Biochemist: The target is a stalk domain-containing protein from Paenibacillus, possibly just one domain of it: MSCVTPVSKQLFVPAKAAFEAKGAKFSADTKVITVTKGSNKLEFPVYKSIATLNGKHSTLNGVIVFNGIDYFVPQQAIDLIQ

The binder is a nanobody, and it starts as: QVQLQESGGGLVQPGGSLRLSCAASGSIFGFELVGWYRQDPGKGRELVALIRSDGRIKYAGSVKGRFTISRDNAKNTVYLEMSSLKPEDTAVYYCNAFDRESPNYMLAFWGQGTQVTVSS

This is the structural model for those sequences.
Amino acid sequence: MSCVTPVSKQLFVPAKAAFEAKGAKFSADTKVITVTKGSNKLEFPVYKSIATLNGKHSTLNGVIVFNGIDYFVPQQAIDLIQ
Amino acid sequence: QVQLQESGGGLVQPGGSLRLSCAASGSIFGFELVGWYRQDPGKGRELVALIRSDGRIKYAGSVKGRFTISRDNAKNTVYLEMSSLKPEDTAVYYCNAFDRESPNYMLAFWGQGTQVTVSS
């Protein structure tokens, strides 16, 4: 069977608002999003599905994207910080 | 809601060309982002090219000048014309579209991927 079920509903949320709602500080440039909270530092290269939490890499289930106004991340990324 | 199906991958020699196609089951004209991503085995996905809803296009630096993304709204199809292919371009290529369902989120849709292999 060459046709598979498409990825069902995968939510992507505005990163700045979502991380700030969790009490984190958000910054971004054209290459990377940086999120800090307490002693924790998350980094997300833009347009990749990689995250780094305090130097430890992990793979996300979605790709970080910029729509011209906001950065969007999969919900999994938000859940990486407490 | 939308199904995406890639085709056109295959084995080519360095310097060769391929055209990838992504057929959508419905209109993707108004989608926020439409594009192509690629993934090496055991690694994350990364952008190759995308078209924003306003028509602006972004390419990854590694493919700029060699790849061209385009779309045909009448056929609900997105294309990636690849030329001057290098071994480093070997990957599974995924079609992707993001639909803006509300002010607070987008929904992402992915195809199942097509293999491109550049080898002598």

Numbering runs sequentially along each chain, with no antibody scheme. How does the binder sit?

Structural biologist: None of these binders has been made or tested; structures and outcomes alike are computed. CDR3 lies along a target strand, with binder Met106 and Ala108 making backbone hydrogen bonds to target Phe12 and Gln10. Binder framework residues Arg45 and Leu47 pair similarly with target Ser49 and Tyr47. Binder Leu33, Tyr37, Phe98 and Trp110 cover a hydrophobic patch formed by target Phe12, Val63 and Val65.

Biochemist: Binder Glu32, in CDR1, hydrogen-bonds to target Asn67, and Tyr105, in CDR3, rests on target Leu11. What is the expected outcome of Glu32 to Leu with Tyr105 to Trp?

Structural biologist: Probably diminished binding. Trp105 reaches target Leu11 and Val13, but Leu32 makes no lasting contact. Leucine's side chain cannot hydrogen-bond, which may be the cost.

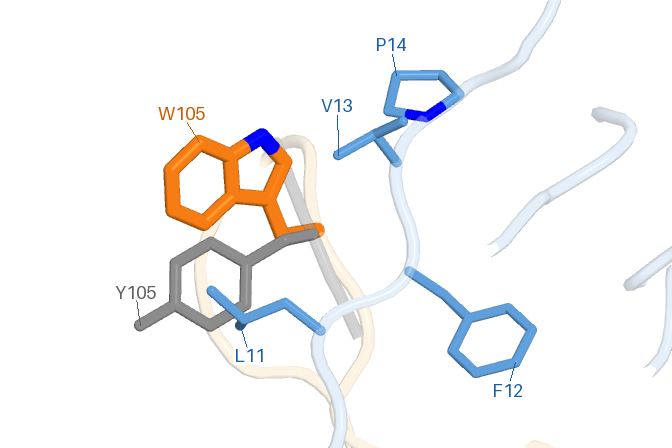
Tyr105 to Trp, with the old side chain gray, the new one orange and target Leu11, Phe12, Val13 and Pro14 blue. These views use one predicted model apiece and draw its polar contacts as dashes; the discussion ignores those that don't recur across predictions.

Biochemist: Binder Arg52, in CDR2, lies against target Asn67, while Phe109, in CDR3, grazes target Val7. Which way do Arg52 to Phe and Phe109 to Tyr push binding?

Structural biologist: It is predicted to stay put. Phe52 still meets target Asn67 and Tyr109 leans on target Lys9, so both rings seem tolerated.

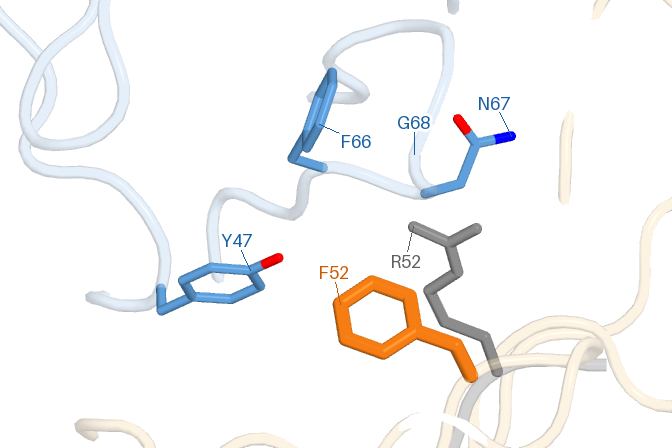
Arg52 to Phe beside target Tyr47, Phe66 and Asn67.

Biochemist: Binder Ala108 pairs with target Gln10 and touches Phe12. What does Ala108 to Arg do, alongside Glu32 to Phe at the target Asn67 contact?

Structural biologist: It greatly weakens predicted binding, and the mutant finds no reliable placement. Arginine may be too bulky for alanine's spot, though the other substitution could contribute.

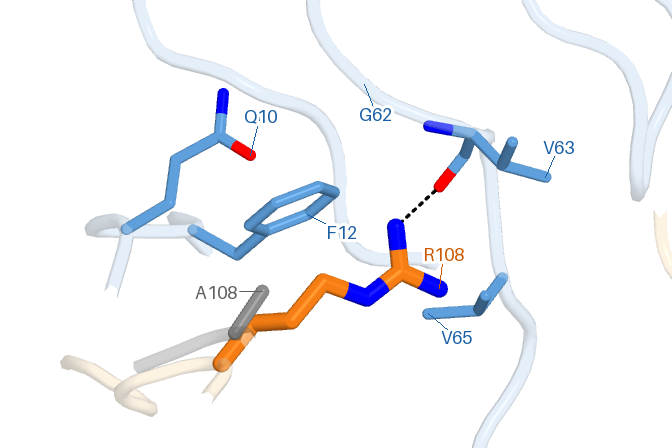
Ala108 to Arg near target Gln10, Phe12, Val63 and Val65.

Biochemist: Binder Glu32 and Arg52 both touch target Asn67. Do Glu32 to Tyr and Arg52 to Tyr compromise recognition?

Structural biologist: Yes, in the prediction. Both rings meet target Asn67, and Tyr52 bonds to the target Phe66 backbone. However, Glu32's hydrogen bond is gone and binder Leu50 leaves target Tyr47, losses that may outweigh the gains.

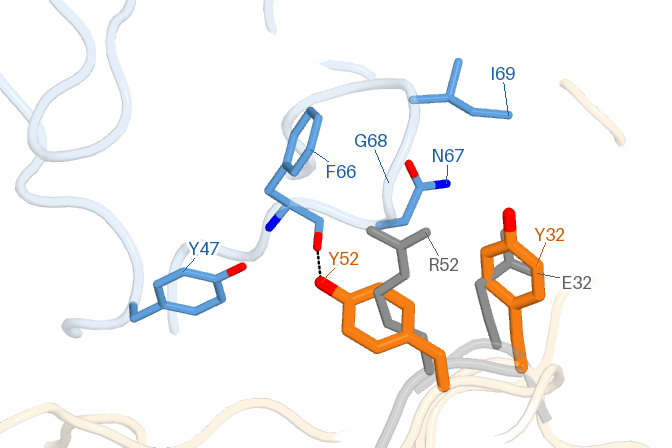
Arg52 to Tyr and Glu32 to Tyr around target Tyr47, Phe66 and Asn67.

Biochemist: Binder Pro103, in CDR3, skims target Pro14. How would you estimate Pro103 to Glu with Arg52 to Trp, again beside target Asn67?

Structural biologist: It likely impairs binding. Trp52 keeps that contact and bonds to the target Phe66 backbone, while Glu103 holds nothing. The contacts hardly explain it; perhaps removing proline loosens the loop.

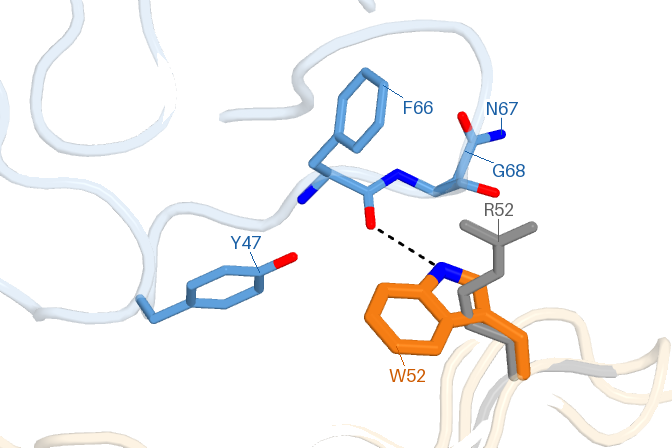
Arg52 to Trp beside target Tyr47, Phe66 and Asn67.

Biochemist: Binder Asn104, in CDR3, brushes target Phe12, Val13 and Pro14, as Phe109 does target Val7. Would Asn104 to Asp with Phe109 to Thr be an upgrade?

Structural biologist: More of a wash, as modelled. Asp104 grazes target Val13 and Pro14, and Thr109 grazes target Ser8 and Lys9. Such marginal contacts probably matter little.

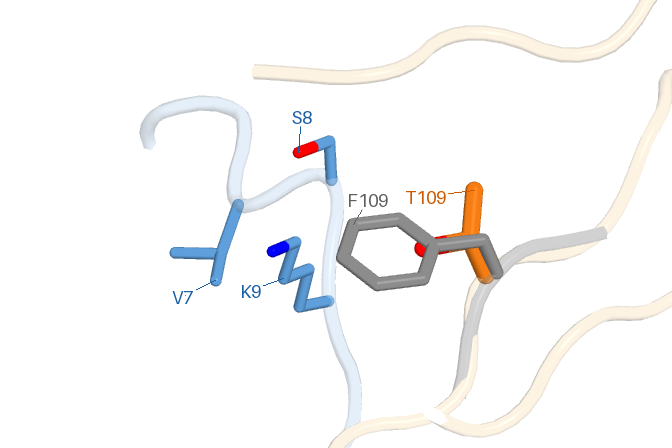
Phe109 to Thr near target Val7, Ser8 and Lys9.

Biochemist: Binder Leu33, in CDR1, sits on target Val65, and Tyr105 on target Leu11. What should I expect from Leu33 to Ala with Tyr105 to Arg?

Structural biologist: Probably much poorer binding. Arg105 still lies on target Leu11, but Ala33 loses touch with the target, plausibly leaving a gap over the hydrophobic patch.

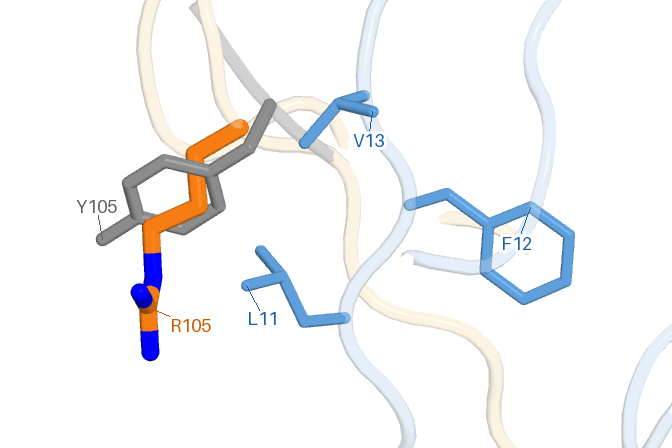
Tyr105 to Arg beside target Leu11, Phe12 and Val13.

Biochemist: Binder Phe98, in CDR3, covers target Phe12 and Val65. Where does binding go with Phe98 to Glu, plus Arg52 to Lys at target Asn67?

Structural biologist: Downward, by prediction. Lys52 makes no steady contact and Glu98 only skims target Val65. A carboxylate is presumably a poor partner for that greasy surface.

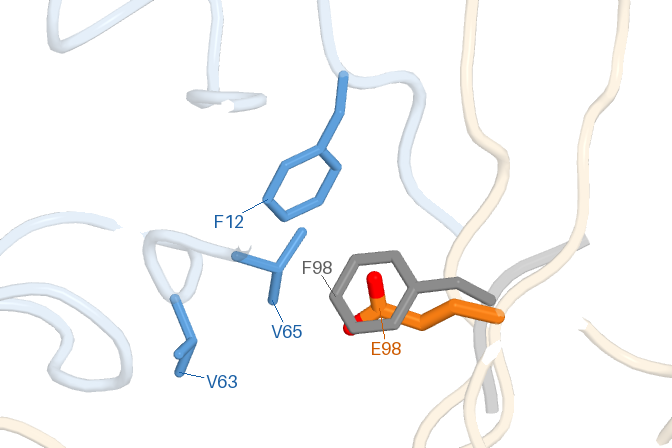
Phe98 to Glu near target Phe12, Val63 and Val65.

Biochemist: Binder Leu107, in CDR3, lies across target Lys9 and Leu11, and Leu33 on target Val65. What do Leu33 to Ile and Leu107 to Lys do?

Structural biologist: They weaken computed binding. Ile33 touches target Val65 and Asn67, but Lys107 merely brushes target Gln10 and Leu11. Lost packing and a positive charge near target Lys9 could both count.

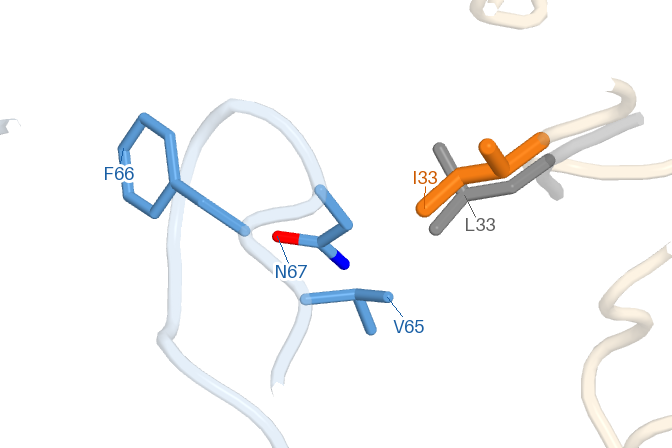
Leu33 to Ile beside target Val65, Phe66 and Asn67.

Biochemist: Back at the contacts with target Val65 and Leu11, do Leu33 to Val and Tyr105 to Leu compromise recognition?

Structural biologist: Yes, severely, the prediction says. Leu105 stays on target Leu11, while Val33 scarcely reaches target Val65 and Asn67. Like alanine, valine may be too short.

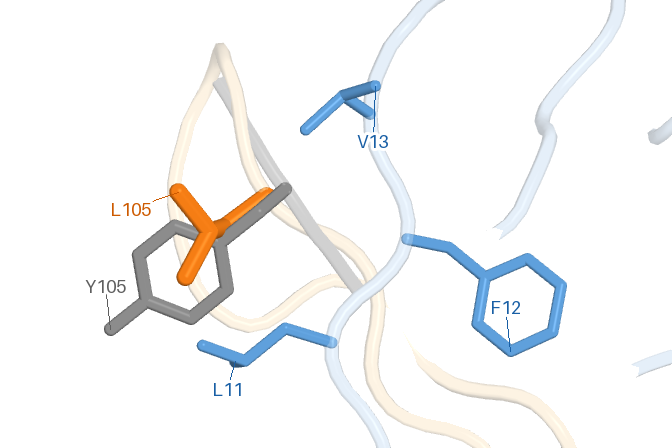
Tyr105 to Leu beside target Leu11, Phe12 and Val13.

Biochemist: Binder Met106 pairs with target Phe12 and lies against Phe72. What is your estimate for Met106 to His, with Tyr105 to Arg over target Leu11?

Structural biologist: It likely improves binding, and this mutant becomes the best design so far. Both positions keep their contacts. Binder Arg52 leaves target Asn67, but Phe98 gains target Phe72 and Trp110 gains a backbone bond to target Ser8. Histidine's ring may suit the aromatic neighborhood, though neither substitution can be credited alone.

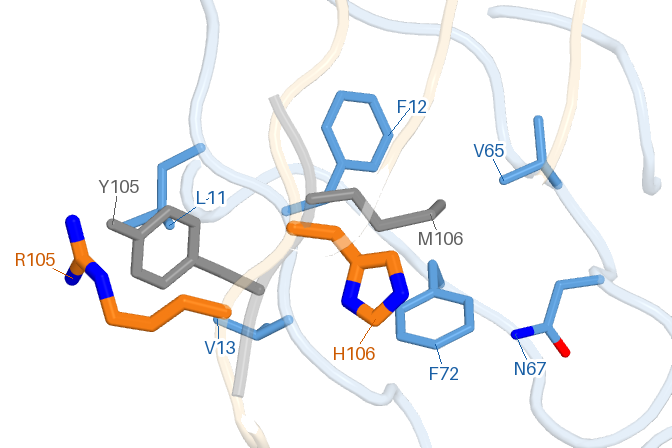
Met106 to His and Tyr105 to Arg with target Leu11, Phe12 and Phe72.

Biochemist: Binder Phe98 now covers target Phe12, Val65 and Phe72, and Ala108 still meets target Gln10 and Phe12. Would Phe98 to Glu with Ala108 to Gly be an upgrade?

Structural biologist: No, a large predicted downgrade. Glu98 only grazes those three partners, and Gly108 keeps its backbone bond but loses target Phe12. The hydrophobic patch is probably left poorly covered.

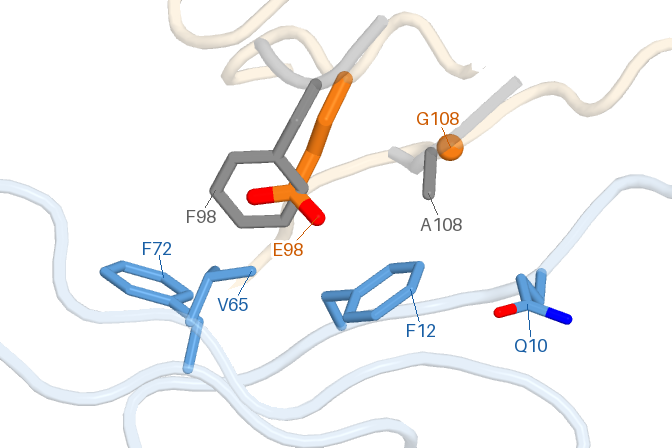
Ala108 to Gly and Phe98 to Glu near target Gln10, Phe12, Val65 and Phe72.

Biochemist: Binder Asp54, in CDR2, has no regular target contact. What is expected from Asp54 to Asn with Ala108 to Gly, at target Gln10 and Phe12?

Structural biologist: Probably improved binding, so both are carried forward. Asn54 stays clear of the target, and Gly108 keeps only its backbone bond. Binder Arg52 now hydrogen-bonds to target Tyr47 and the Phe66 backbone, which may explain the gain. This also points to Glu98 as the previous mutant's problem.

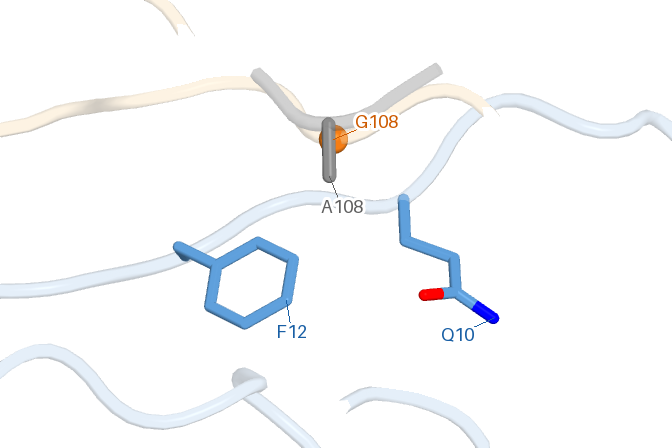
Ala108 to Gly beside target Gln10 and Phe12.

Biochemist: Which way does binding move with Phe98 to Tyr, on the hydrophobic patch, and Asn104 to Asp, which alters the light contact with target Phe12, Val13 and Pro14?

Structural biologist: Sharply downward, as computed. Tyr98 keeps phenylalanine's partners, Asp104 loses contact, and binder Glu32 loses its bond to target Asn67. The added hydroxyl may fit badly among nonpolar groups.

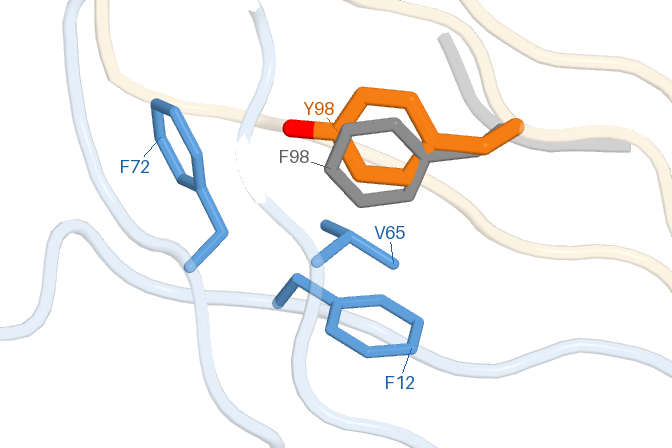
Phe98 to Tyr against target Phe12, Val65 and Phe72.

Biochemist: Binder Arg52 bonds to target Tyr47 and Phe66, and Gly108 to target Gln10. What do Arg52 to Ser and Gly108 to Arg do?

Structural biologist: They weaken predicted binding greatly, leaving no trustworthy pose. Serine probably lacks arginine's reach, and both mutants carrying Arg108 lose their placement, which suggests crowding.

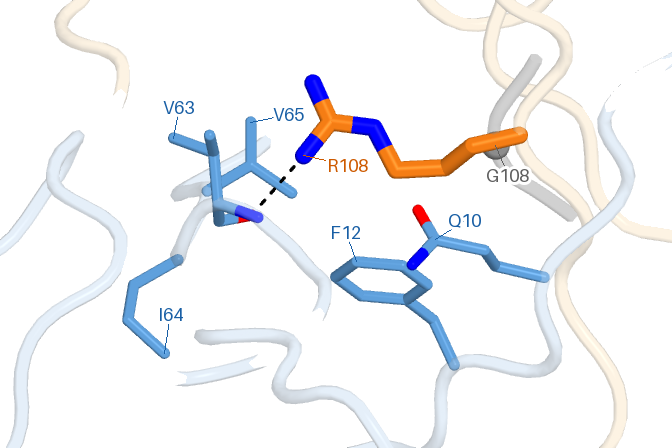
Gly108 to Arg near target Gln10, Phe12, Val63 and Val65.

Biochemist: Binder Asp99, in CDR3, has no steady target partner, and Asn104 brushes target Phe12, Val13 and Pro14. Do Asp99 to Val and Asn104 to Asp compromise recognition?

Structural biologist: No, modelled recognition improves, making this the best design so far. Neither new residue holds the target, although binder Trp110 gains a bond to the target Asn61 backbone. The cause is unclear, perhaps a change in loop shape. Asp104 is evidently tolerable, which casts suspicion on Tyr98 earlier.

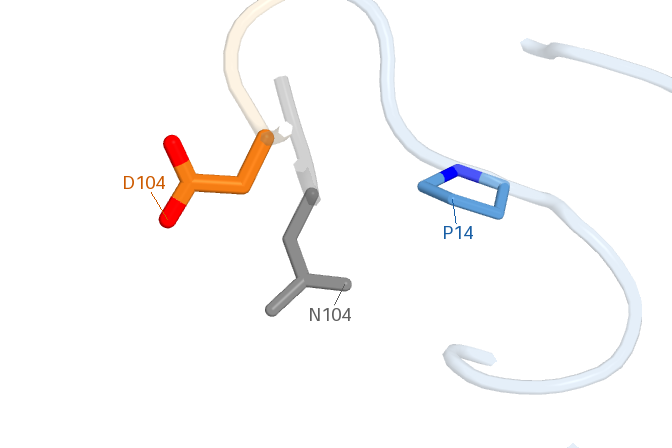
Asn104 to Asp near target Pro14.

Biochemist: Binder Phe109 now rests on target Lys9, and Phe98 on target Phe12, Val65 and Phe72. Your estimate for Phe98 to Tyr with Phe109 to Tyr?

Structural biologist: It likely impairs binding. Both rings keep their partners, so contacts don't explain it. Tyr109 appeared in a neutral mutant before, so I suspect the hydroxyl at 98.

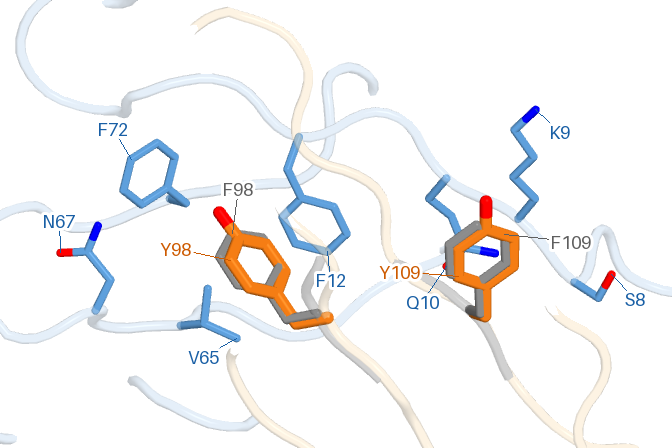
Phe98 to Tyr and Phe109 to Tyr with target Lys9, Phe12, Val65 and Phe72.

Biochemist: Binder Glu32 bonds to target Asn67, and His106 meets target Phe12 and Phe72. Would Glu32 to Ala with His106 to Met be an upgrade?

Structural biologist: No, a steep downgrade is predicted. Met106 keeps those contacts, but Ala32 touches nothing steadily. Binder Phe98 also loses target Phe72, and Trp110 its bond to target Asn61. Either substitution could be responsible.

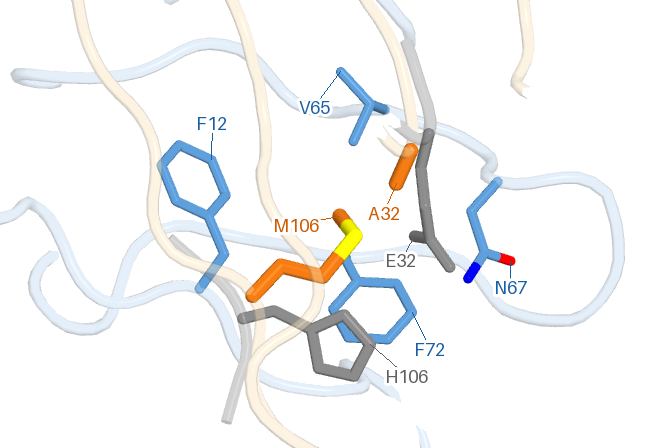
His106 to Met and Glu32 to Ala with target Phe12, Asn67 and Phe72.

Biochemist: Which design is best overall?

Structural biologist: The one carrying Asn54, Val99, Asp104, Arg105, His106 and Gly108. Its interface is modelled with confidence, and it is predicted to bind far better than the start: QVQLQESGGGLVQPGGSLRLSCAASGSIFGFELVGWYRQDPGKGRELVALIRSNGRIKYAGSVKGRFTISRDNAKNTVYLEMSSLKPEDTAVYYCNAFVRESPDRHLGFWGQGTQVTVSS

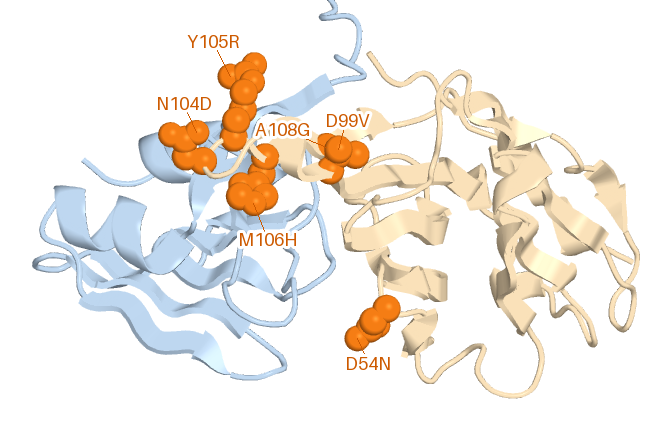
The whole final complex, with the target pale blue, the binder pale orange and side chains that differ from the start as orange spheres.

Biochemist: So what does this target want from a binder?

Structural biologist: The predictions favor backbone pairing at two sites: binder 106, 108 and 110 with target Phe12, Gln10 and Ser8, and binder 45 and 47 with target Ser49 and Tyr47. Between them, they favor nonpolar cover, with binder Phe98 over target Phe12, Val65 and Phe72, and Tyr37 and Trp110 over target Val63. Binder Leu107 suits target Lys9 and Leu11, as does the Arg105 and His106 pair beside it, although Arg105 sits near the like charge of target Lys9.

At the rim, they favor binder Glu32 bonding to target Asn67, a full-length leucine at 33, and Arg52 reaching target Tyr47 and Phe66, though phenylalanine there seemed tolerable early on. Position 108 should stay tiny, while 109 looks permissive. Since substitutions always came in pairs, the cautions are inferences: avoid replacing Glu32, shortening Leu33, adding charge or a hydroxyl at 98, and putting lysine at 107 or arginine at 108.